The target was the cytotoxic translational repressor of a toxin-antitoxin stability system from the DPANN group.

Target sequence: MRIFFTKTSEKQISKLNLRFQDKILKTLEKFEIGEKVDLKKLKGKSDEYRIRVGGYRVILSIKDKDFLVTDVGKRENIYLIFL

Starting nanobody, numbered sequentially along the chain: QVQLVESGGGLVQAGGSLRLSCAVSGRTDSIYAVGWFRQAPGKEREFVAGIRWDSGSTYVADSAKGRFTISRDNAKNSVYLQMDSLKPEDTALYYCAAASSLLRGTLLNEEAYDYWGQGTQVTVSS

Co-folded model of the target and the binder:
């Protein structure tokens, strides 16, 4: 399984300080090799998931066993995604 | 506009050590990460270890964890792979590679890497 990024999610990650960038990316790399992460399927949207990394949420969509990171942000700033 | 040249490969007995070097030149301000990959005869190329250019954060594949260490020398724009406790299974052609962005994958994914060296052979005899 592979993880890809939208231009939006890449920009969101790049704006974080390096410590949080590293923490998020290491968590995604663990997920990519099948290690357990704090993953939850989102209600009301087919094939969308959330990974929690500290105070940050990583939103992913699945297609053909691969994941596309669509959004990254703090919990309070991700309200549109949970709709 | 990034060039990578590997060196330091060779023949070593099992249990021995080698240090691979990757000299990075050109537009190094555009680099996001450098990784080491290896390809054994008849096998697909696989990730070994990677380092994020700006933060110095590293990731080492499970097959190499505890035995291999990746590091960067900012003064020389060089990346090193210290390989300890070598096993015959580590025999492969070792490549260093550089990625310029996150768009094409994580540092684990060879598709994320835009620039590749020519490789250096490591042979571990039993």

All structures and binding outcomes described here were predicted by computation, and none was measured in an assay.

## Mutant 1

S55K/S101K greatly underperformed the starting nanobody in silico, which therefore remained the working design. Binder Ser55, in CDR2, had hydrogen-bonded to target Asp22 and rested against Leu18, while Ser101 in CDR3 had only grazed target Glu10. Lysine might seem suited to these acidic neighbours, but no reliable complex was predicted. Its length may have outweighed any benefit of charge.

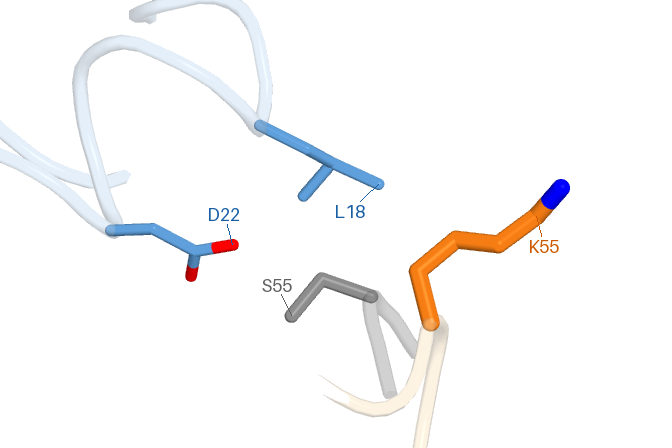
S55K overlaid on the earlier pose near target Leu18 and Asp22, with the old side chain in gray, the new one in orange and target residues in blue. Each close-up shows one of several predicted models, with close polar atoms joined by dashes; only those that persist from model to model count as bonds in the text.

## Mutant 2

Y59G/L103M underperformed the working design in silico. Removing the CDR2 Tyr59 ring eliminated its packing against target Glu29. In CDR3, Met103 kept the leucine's contacts with target Lys7 and Glu10 and added a main-chain hydrogen bond to Phe5, although binder Thr106 lost contact with target Ile3. The missing ring was a plausible cost, but the mutations were not tested separately.

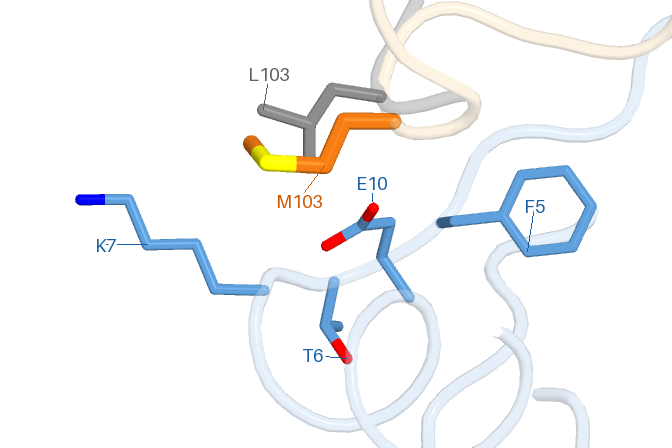
L103M beside target Phe5, Lys7 and Glu10.

## Mutant 3

With S57N/R104F, the nanobody underperformed the working design by a wide margin in silico. Ser57 in CDR2 had lain against target Asp22, and Arg104 in CDR3 had only brushed target Phe4. The mutant could not be placed with confidence, so there was no evidence that the larger amide or the new aromatic ring found a partner.

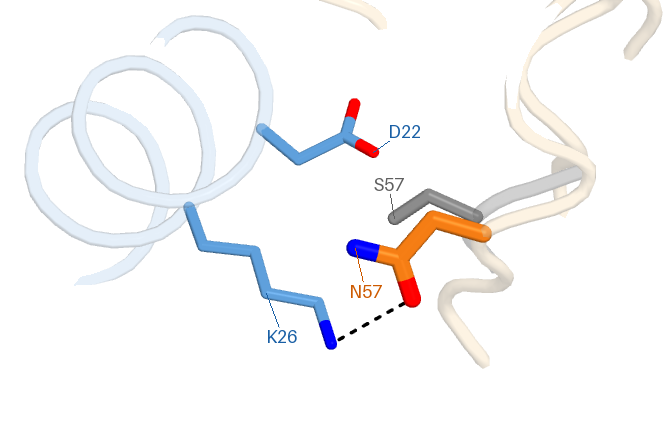
S57N near target Asp22 and Lys26.

## Mutant 4

L108F/E111S, both in CDR3, underperformed heavily in silico. Leu108 had packed against target Glu29 and Glu32, whereas phenylalanine contacted Glu29 and Ile33. Ser111 gave up the glutamate's salt bridge to target Arg2, and binder Leu107 lost its packing on Glu29. A new hydrogen bond from binder Ser101 to target Glu10 apparently did not compensate.

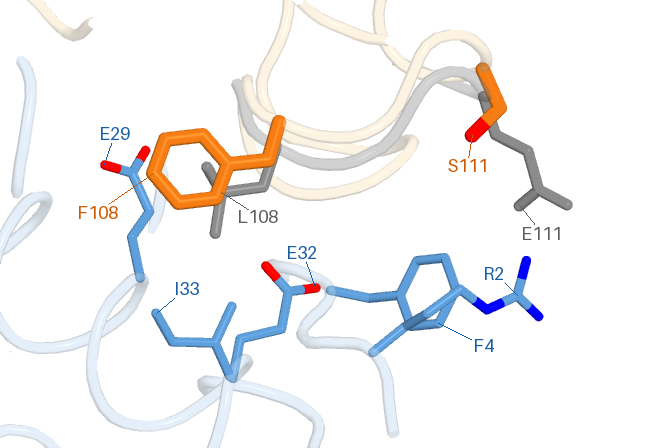
L108F and E111S with target Arg2, Glu29, Glu32 and Ile33.

## Mutant 5

Y32D/L107Y also underperformed severely in silico. Tyr32 in CDR1 had made only marginal contact with target Leu25, while Leu107 in CDR3 had packed against target Glu29. No dependable pose emerged. An added negative charge facing an acidic helix, or a bulkier residue against Glu29, could have been responsible.

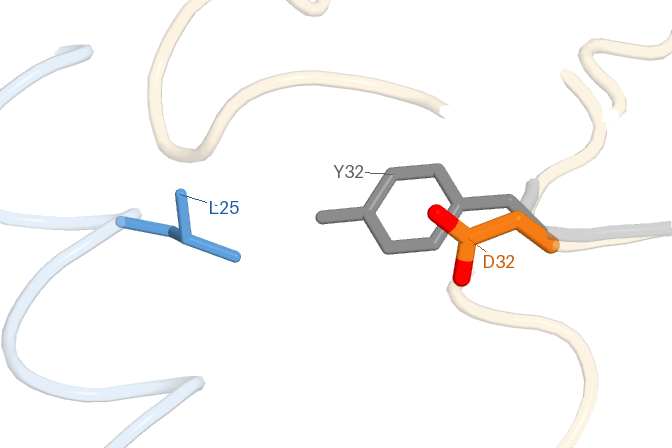
Y32D overlaid on the earlier pose near target Leu25.

## Mutant 6

In silico, S57G/R104S substantially underperformed the working design. The mutations removed the binder side chain lying against target Asp22 and shortened the one near target Phe4, leaving the binding mode uncertain. Smaller residues thus failed at the same positions as the replacements in mutant 3. The sparse original contacts did not explain this sensitivity.

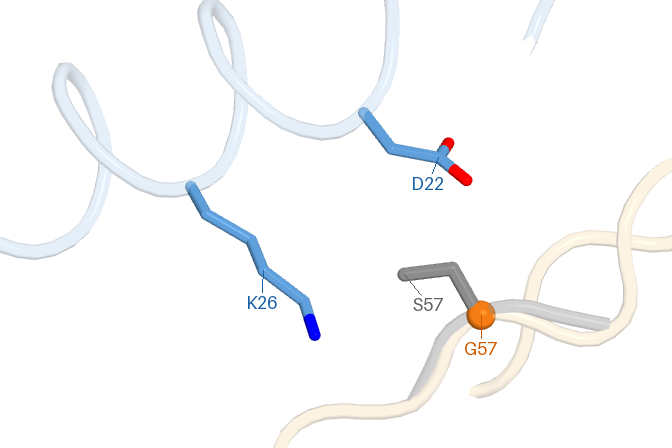
S57G overlaid on the earlier pose beside target Asp22 and Lys26.

## Mutant 7

R52L/L102V underperformed by a large margin in silico. Arg52 in CDR2 had formed salt bridges with target Asp22 and Glu29 while packing on Leu25 between them. Leu102 in CDR3 had contacted target Phe5, Glu10, Ile13 and Leu25, with a backbone hydrogen bond to Glu10. No convincing complex remained. Leucine cannot pair with carboxylates, which made the loss of arginine a likely contributor.

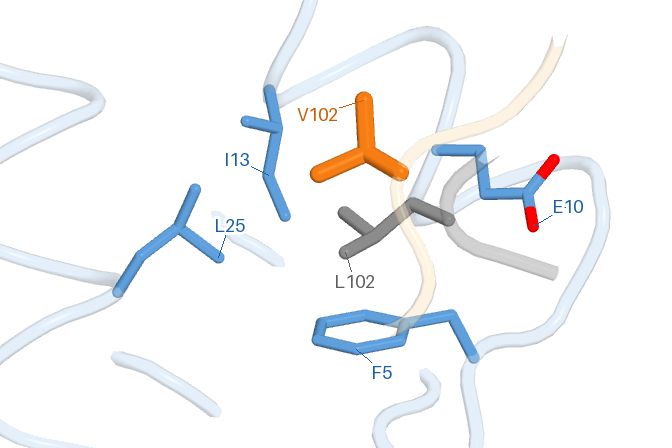
L102V among target Phe5, Glu10, Ile13 and Leu25.

## Mutant 8

The S30N/N109S mutant underperformed the working design in silico. Neither residue at CDR1 position 30 engaged the target consistently. In CDR3, Asn109 had packed against target Arg2, but the shorter serine merely skimmed Glu32, and binder Thr106 again lost target Ile3. A like-charge approach between framework Asp62 and target Glu35 disappeared too, but any relief was apparently outweighed by reduced contact with the target's N-terminal strand.

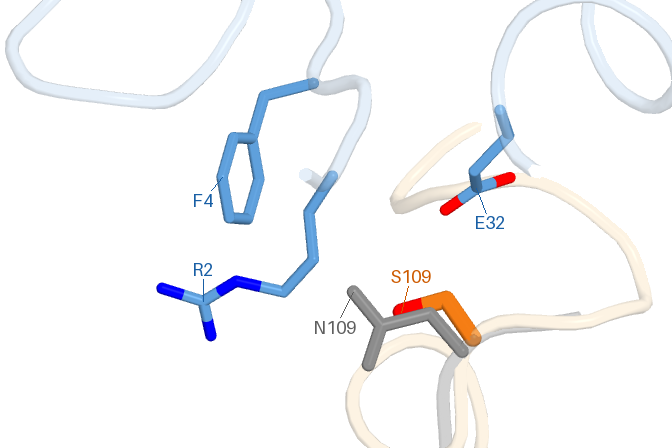
N109S near target Arg2, Phe4 and Glu32.

## Mutant 9

T58V/T106Q strongly underperformed in silico. Thr58 in CDR2 had been at the fringe of target Lys26. Thr106 in CDR3 had been more central, touching target Ile3, Phe5 and Glu29 and hydrogen-bonding to Glu32. The mutant lacked a trustworthy pose, possibly because the longer glutamine could not fit where threonine had bridged strand and helix.

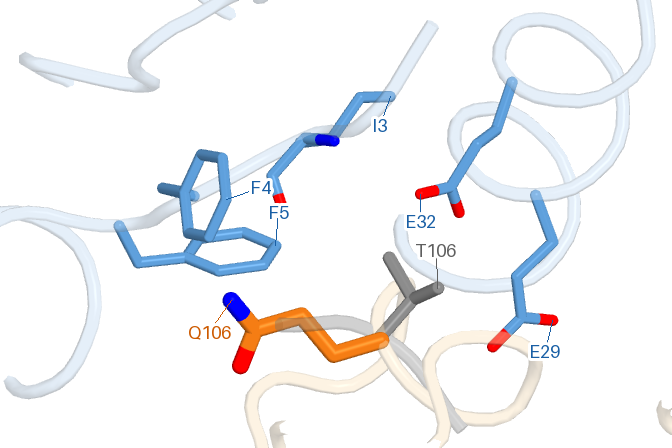
T106Q overlaid on the earlier pose among target Ile3, Phe5, Glu29 and Glu32.

## Mutant 10

R52T/L107P left the nanobody greatly underperforming in silico, and its position on the target was unresolved. Threonine had neither the charge nor the reach with which binder Arg52 had linked target Asp22 and Glu29. Proline replaced a leucine that also contacted Glu29, and may have distorted the CDR3 backbone.

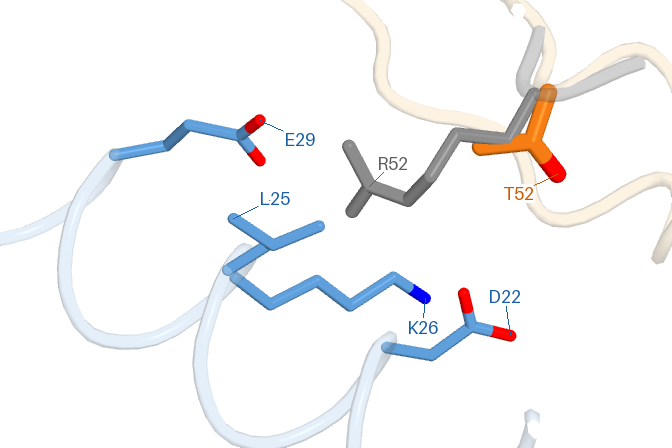
R52T overlaid on the earlier pose near target Asp22, Leu25 and Glu29.

## Mutant 11

R52W/L102Y underperformed drastically in silico. Aromatic rings replaced the binder's salt-bridging arginine and the leucine lying against target Phe5, Ile13 and Leu25, and no credible pose was obtained. Aliphatic, polar and aromatic replacements for Arg52 had now all failed. This suggested a need for its positive charge, although each had been accompanied by another mutation.

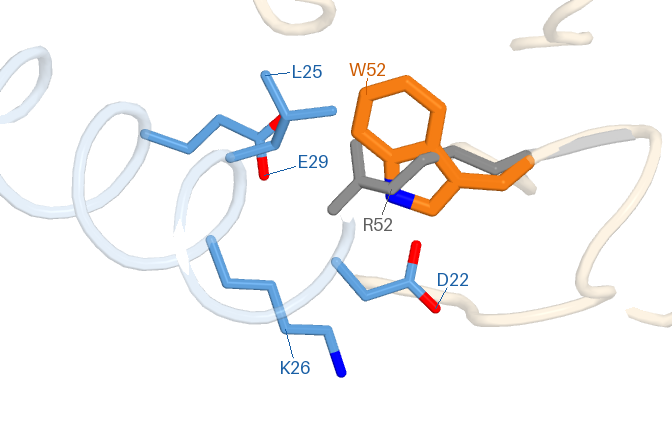
R52W overlaid on the earlier pose near target Asp22, Leu25 and Glu29.

## Mutant 12

S55H/G105Y underperformed far below the level of the working design in silico. Histidine replaced the binder serine that had hydrogen-bonded to target Asp22, and tyrosine replaced a CDR3 glycine lying loosely along target Ile3, Phe4 and Phe5. The complex could not be modelled reliably. Crowding was possible at either site, and at position 55 it would also fit the earlier result with lysine.

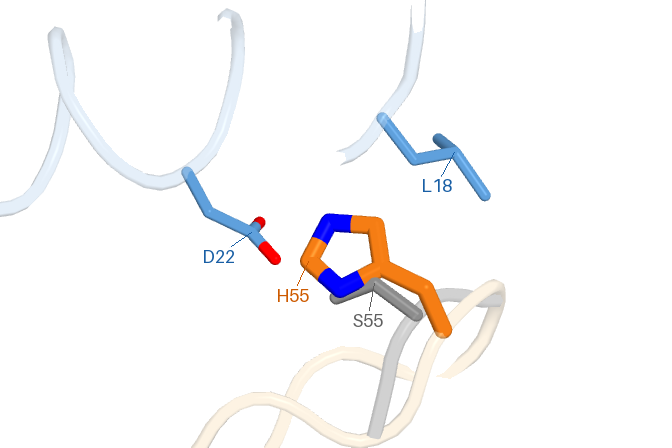
S55H overlaid on the earlier pose beside target Leu18 and Asp22.

## Mutant 13

For Y32E/L102S, the outcome in silico was severe underperformance. The mutations again placed an acid in CDR1 near target Leu25, and they stripped most of the side chain that had met target Phe5, Glu10, Ile13 and Leu25. Without a well-defined pose, charge effects could not be distinguished from lost packing.

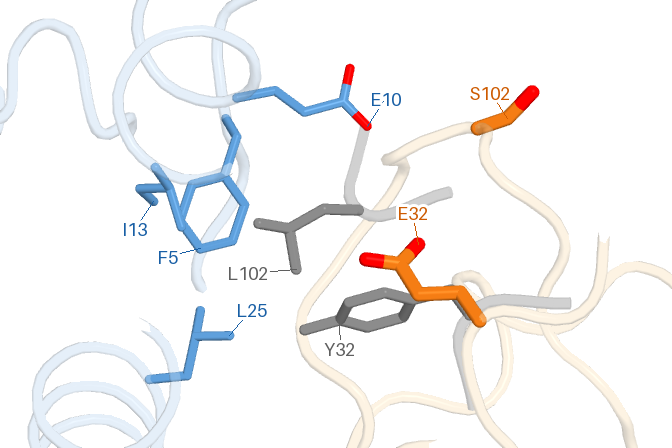
L102S and Y32E overlaid on the earlier pose with target Phe5, Glu10, Ile13 and Leu25.

## Mutant 14

Y32I/L108S markedly underperformed in silico and yielded no secure binding mode. Serine removed most of the nonpolar surface that binder Leu108 had presented to target Glu29 and Glu32. Isoleucine introduced no charge at position 32, so if that position contributed to its three failures, loss of the ring was the common feature.

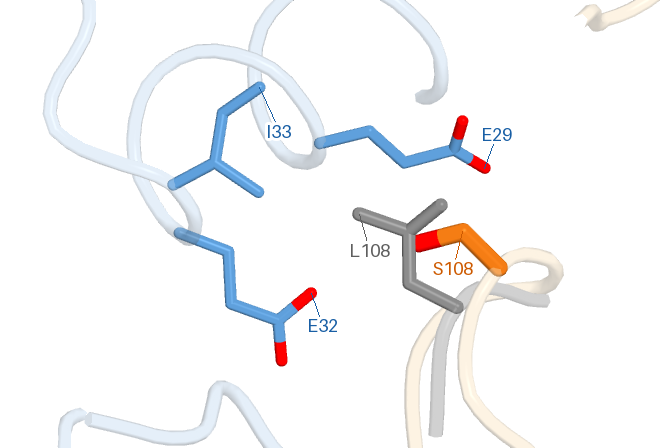
L108S near target Glu29, Glu32 and Ile33.

## Mutant 15

D54L/N109S underperformed the working design in silico. In CDR2, Leu54 packed against target Leu18, which the aspartate had scarcely reached, but neighbouring Ser55 lost that contact. Binder Leu107 gained a backbone hydrogen bond to target Glu29. Ser109, however, retained only glancing contact with target Arg2 and Glu32. As in mutant 8, this pointed towards a role for the asparagine.

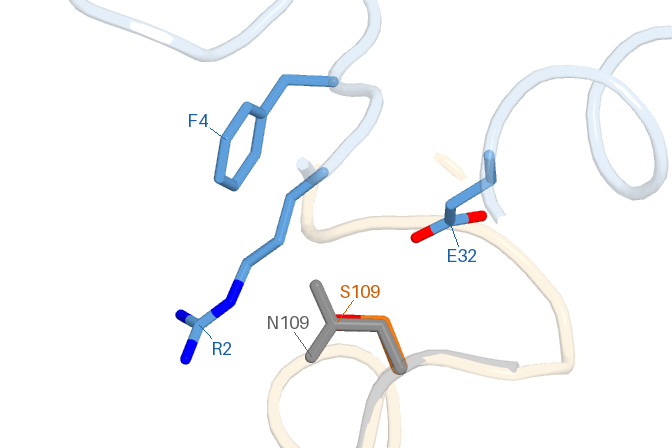
N109S with target Arg2, Phe4 and Glu32.

## Mutant 16

The CDR3 pair S101F/N109D underperformed by a wide margin in silico. A bulky ring replaced the serine at the edge of target Glu10, and a carboxylate replaced the amide against target Arg2. Aspartate might have paired with that arginine, but it would also have been near target Glu32. The predicted pose was too uncertain to settle the cause.

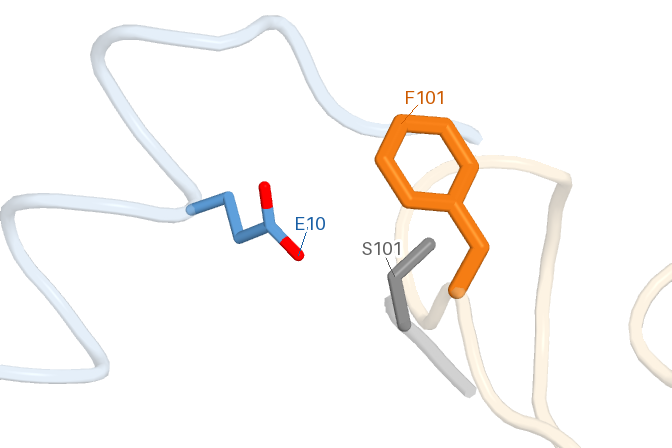
S101F overlaid on the earlier pose near target Glu10.

## Mutant 17

D54S/L102Q outperformed the working design in silico, and both mutations were carried forward. Ser54 packed on target Leu18 and removed a negative charge from the vicinity of target Asp22. Gln102 kept only packing against target Glu10, but binder Leu103 took over the contacts with Phe5 and Ile13 while leaving Lys7, and Thr106 reached target Leu28. Binder Ser55 and Ser57 lost their packing on Leu18 and Asp22, respectively.

CDR3 therefore appeared to have resettled, keeping the hydrophobic patch covered with a different leucine. Glutamine may have permitted this where valine, tyrosine and serine had not, but each had a different partner mutation, and the gain could not be assigned to either position.

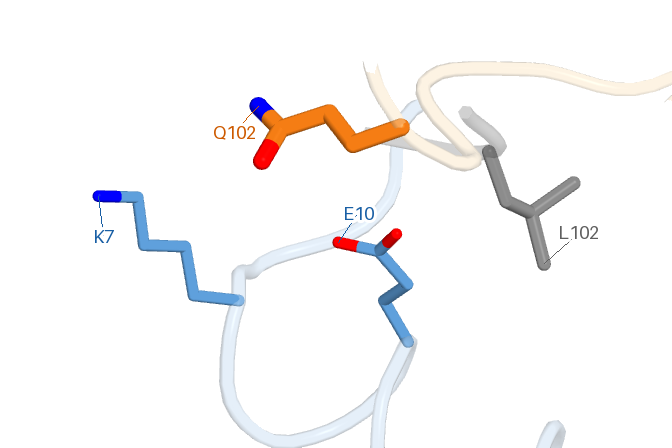
L102Q near target Lys7 and Glu10, with the earlier binder overlaid on the mutant's pose.

## Mutant 18

L108T/E111Q greatly underperformed the new working design in silico. Thr108 hydrogen-bonded to target Glu32 but lost the leucine's packing on Glu29 and Glu32. Gln111 preserved contact with target Phe4 without the salt bridge to Arg2. Added contact between binder Thr106 and target Phe5 did not rescue the mutant. As in mutant 4, the effects of replacing the leucine and neutralising the glutamate could not be separated.

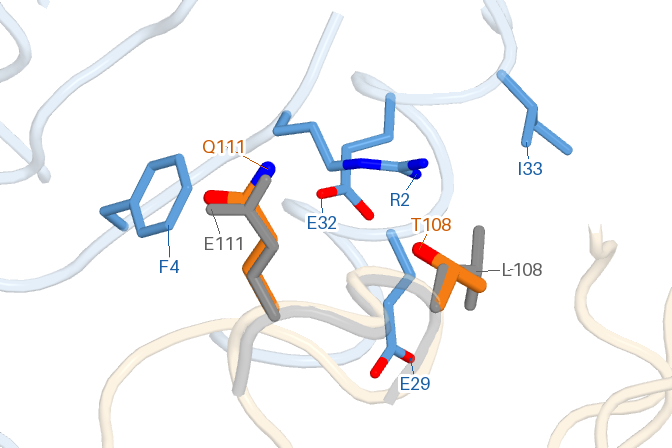
L108T and E111Q with target Arg2, Phe4, Glu29 and Glu32.

## Mutant 19

Y32F/Y59W outperformed the working design in silico and replaced it. Binder position 32 kept an aromatic ring and had no persistent target contact before or after. Whereas Tyr59 had packed only on target Glu29, Trp59 extended along the helix to Lys30 and Ile33. The broader indole probably covered more nonpolar surface, consistent with the poorer result for glycine, although a contribution from Phe32 could not be excluded.

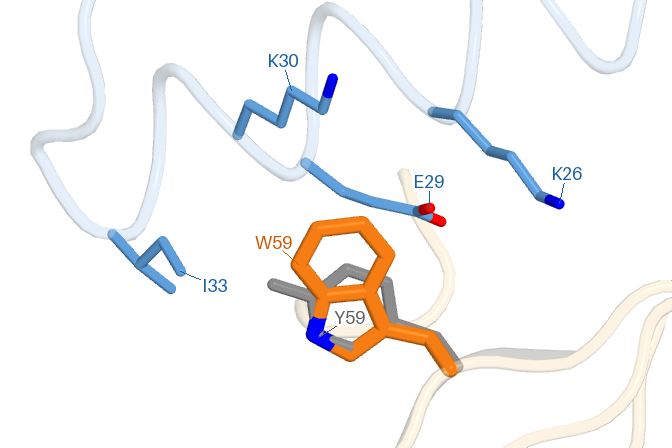
Y59W against target Glu29, Lys30 and Ile33.

## The final design and the target's preferences

Mutant 19, carrying Y32F/D54S/Y59W/L102Q, was the best design overall. It outperformed the starting nanobody in silico, and its interface was predicted with confidence.

Final sequence: QVQLVESGGGLVQAGGSLRLSCAVSGRTDSIFAVGWFRQAPGKEREFVAGIRWSSGSTWVADSAKGRFTISRDNAKNSVYLQMDSLKPEDTALYYCAAASSQLRGTLLNEEAYDYWGQGTQVTVSS

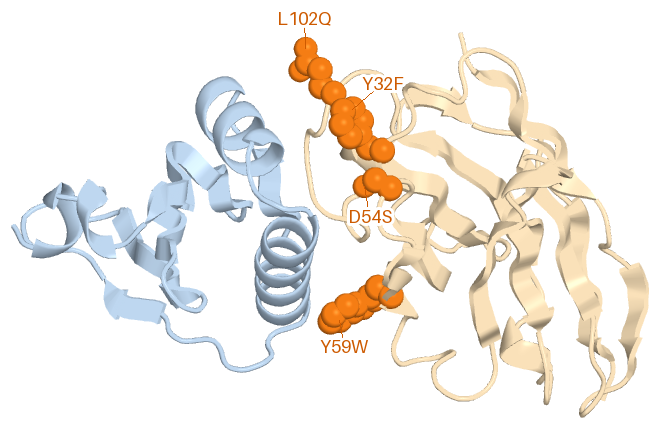
The final complex, with the target in pale blue, the binder in pale orange and side chains that differ from the start as orange spheres.

Along the target's helical face, the predictions favored arginine at binder position 52 to span Asp22 and Glu29, and a broad aromatic residue at 59 against Glu29, Lys30 and Ile33. Small serines suited the rest of this CDR2 surface, with Ser54 against Leu18 and Ser55 and Ser57 hydrogen-bonding to Asp22.

In CDR3, they favored Gln102 against target Glu10, Leu103 covering Phe5, and a compact Thr106 that packed on Ile3 and Leu28 while hydrogen-bonding to Glu32. Leu107 and Leu108 lay against Glu29, a reminder that charged side chains also offer nonpolar surface. The target's strand was held by a main-chain hydrogen bond between binder Arg104 and Phe5, and by Asn109, which packed on Arg2 and Phe4 and hydrogen-bonded to the Ile3 backbone. Binder Glu111 ended against Phe4 without its earlier salt bridge, so the need for its charge remained uncertain.

Because mutations were always paired, these preferences were inferences. The predictions argued against replacing binder Arg52, Leu108 or Asn109, removing the rings at 32 or 59, and adding bulk at 55, 101, 105 or 106.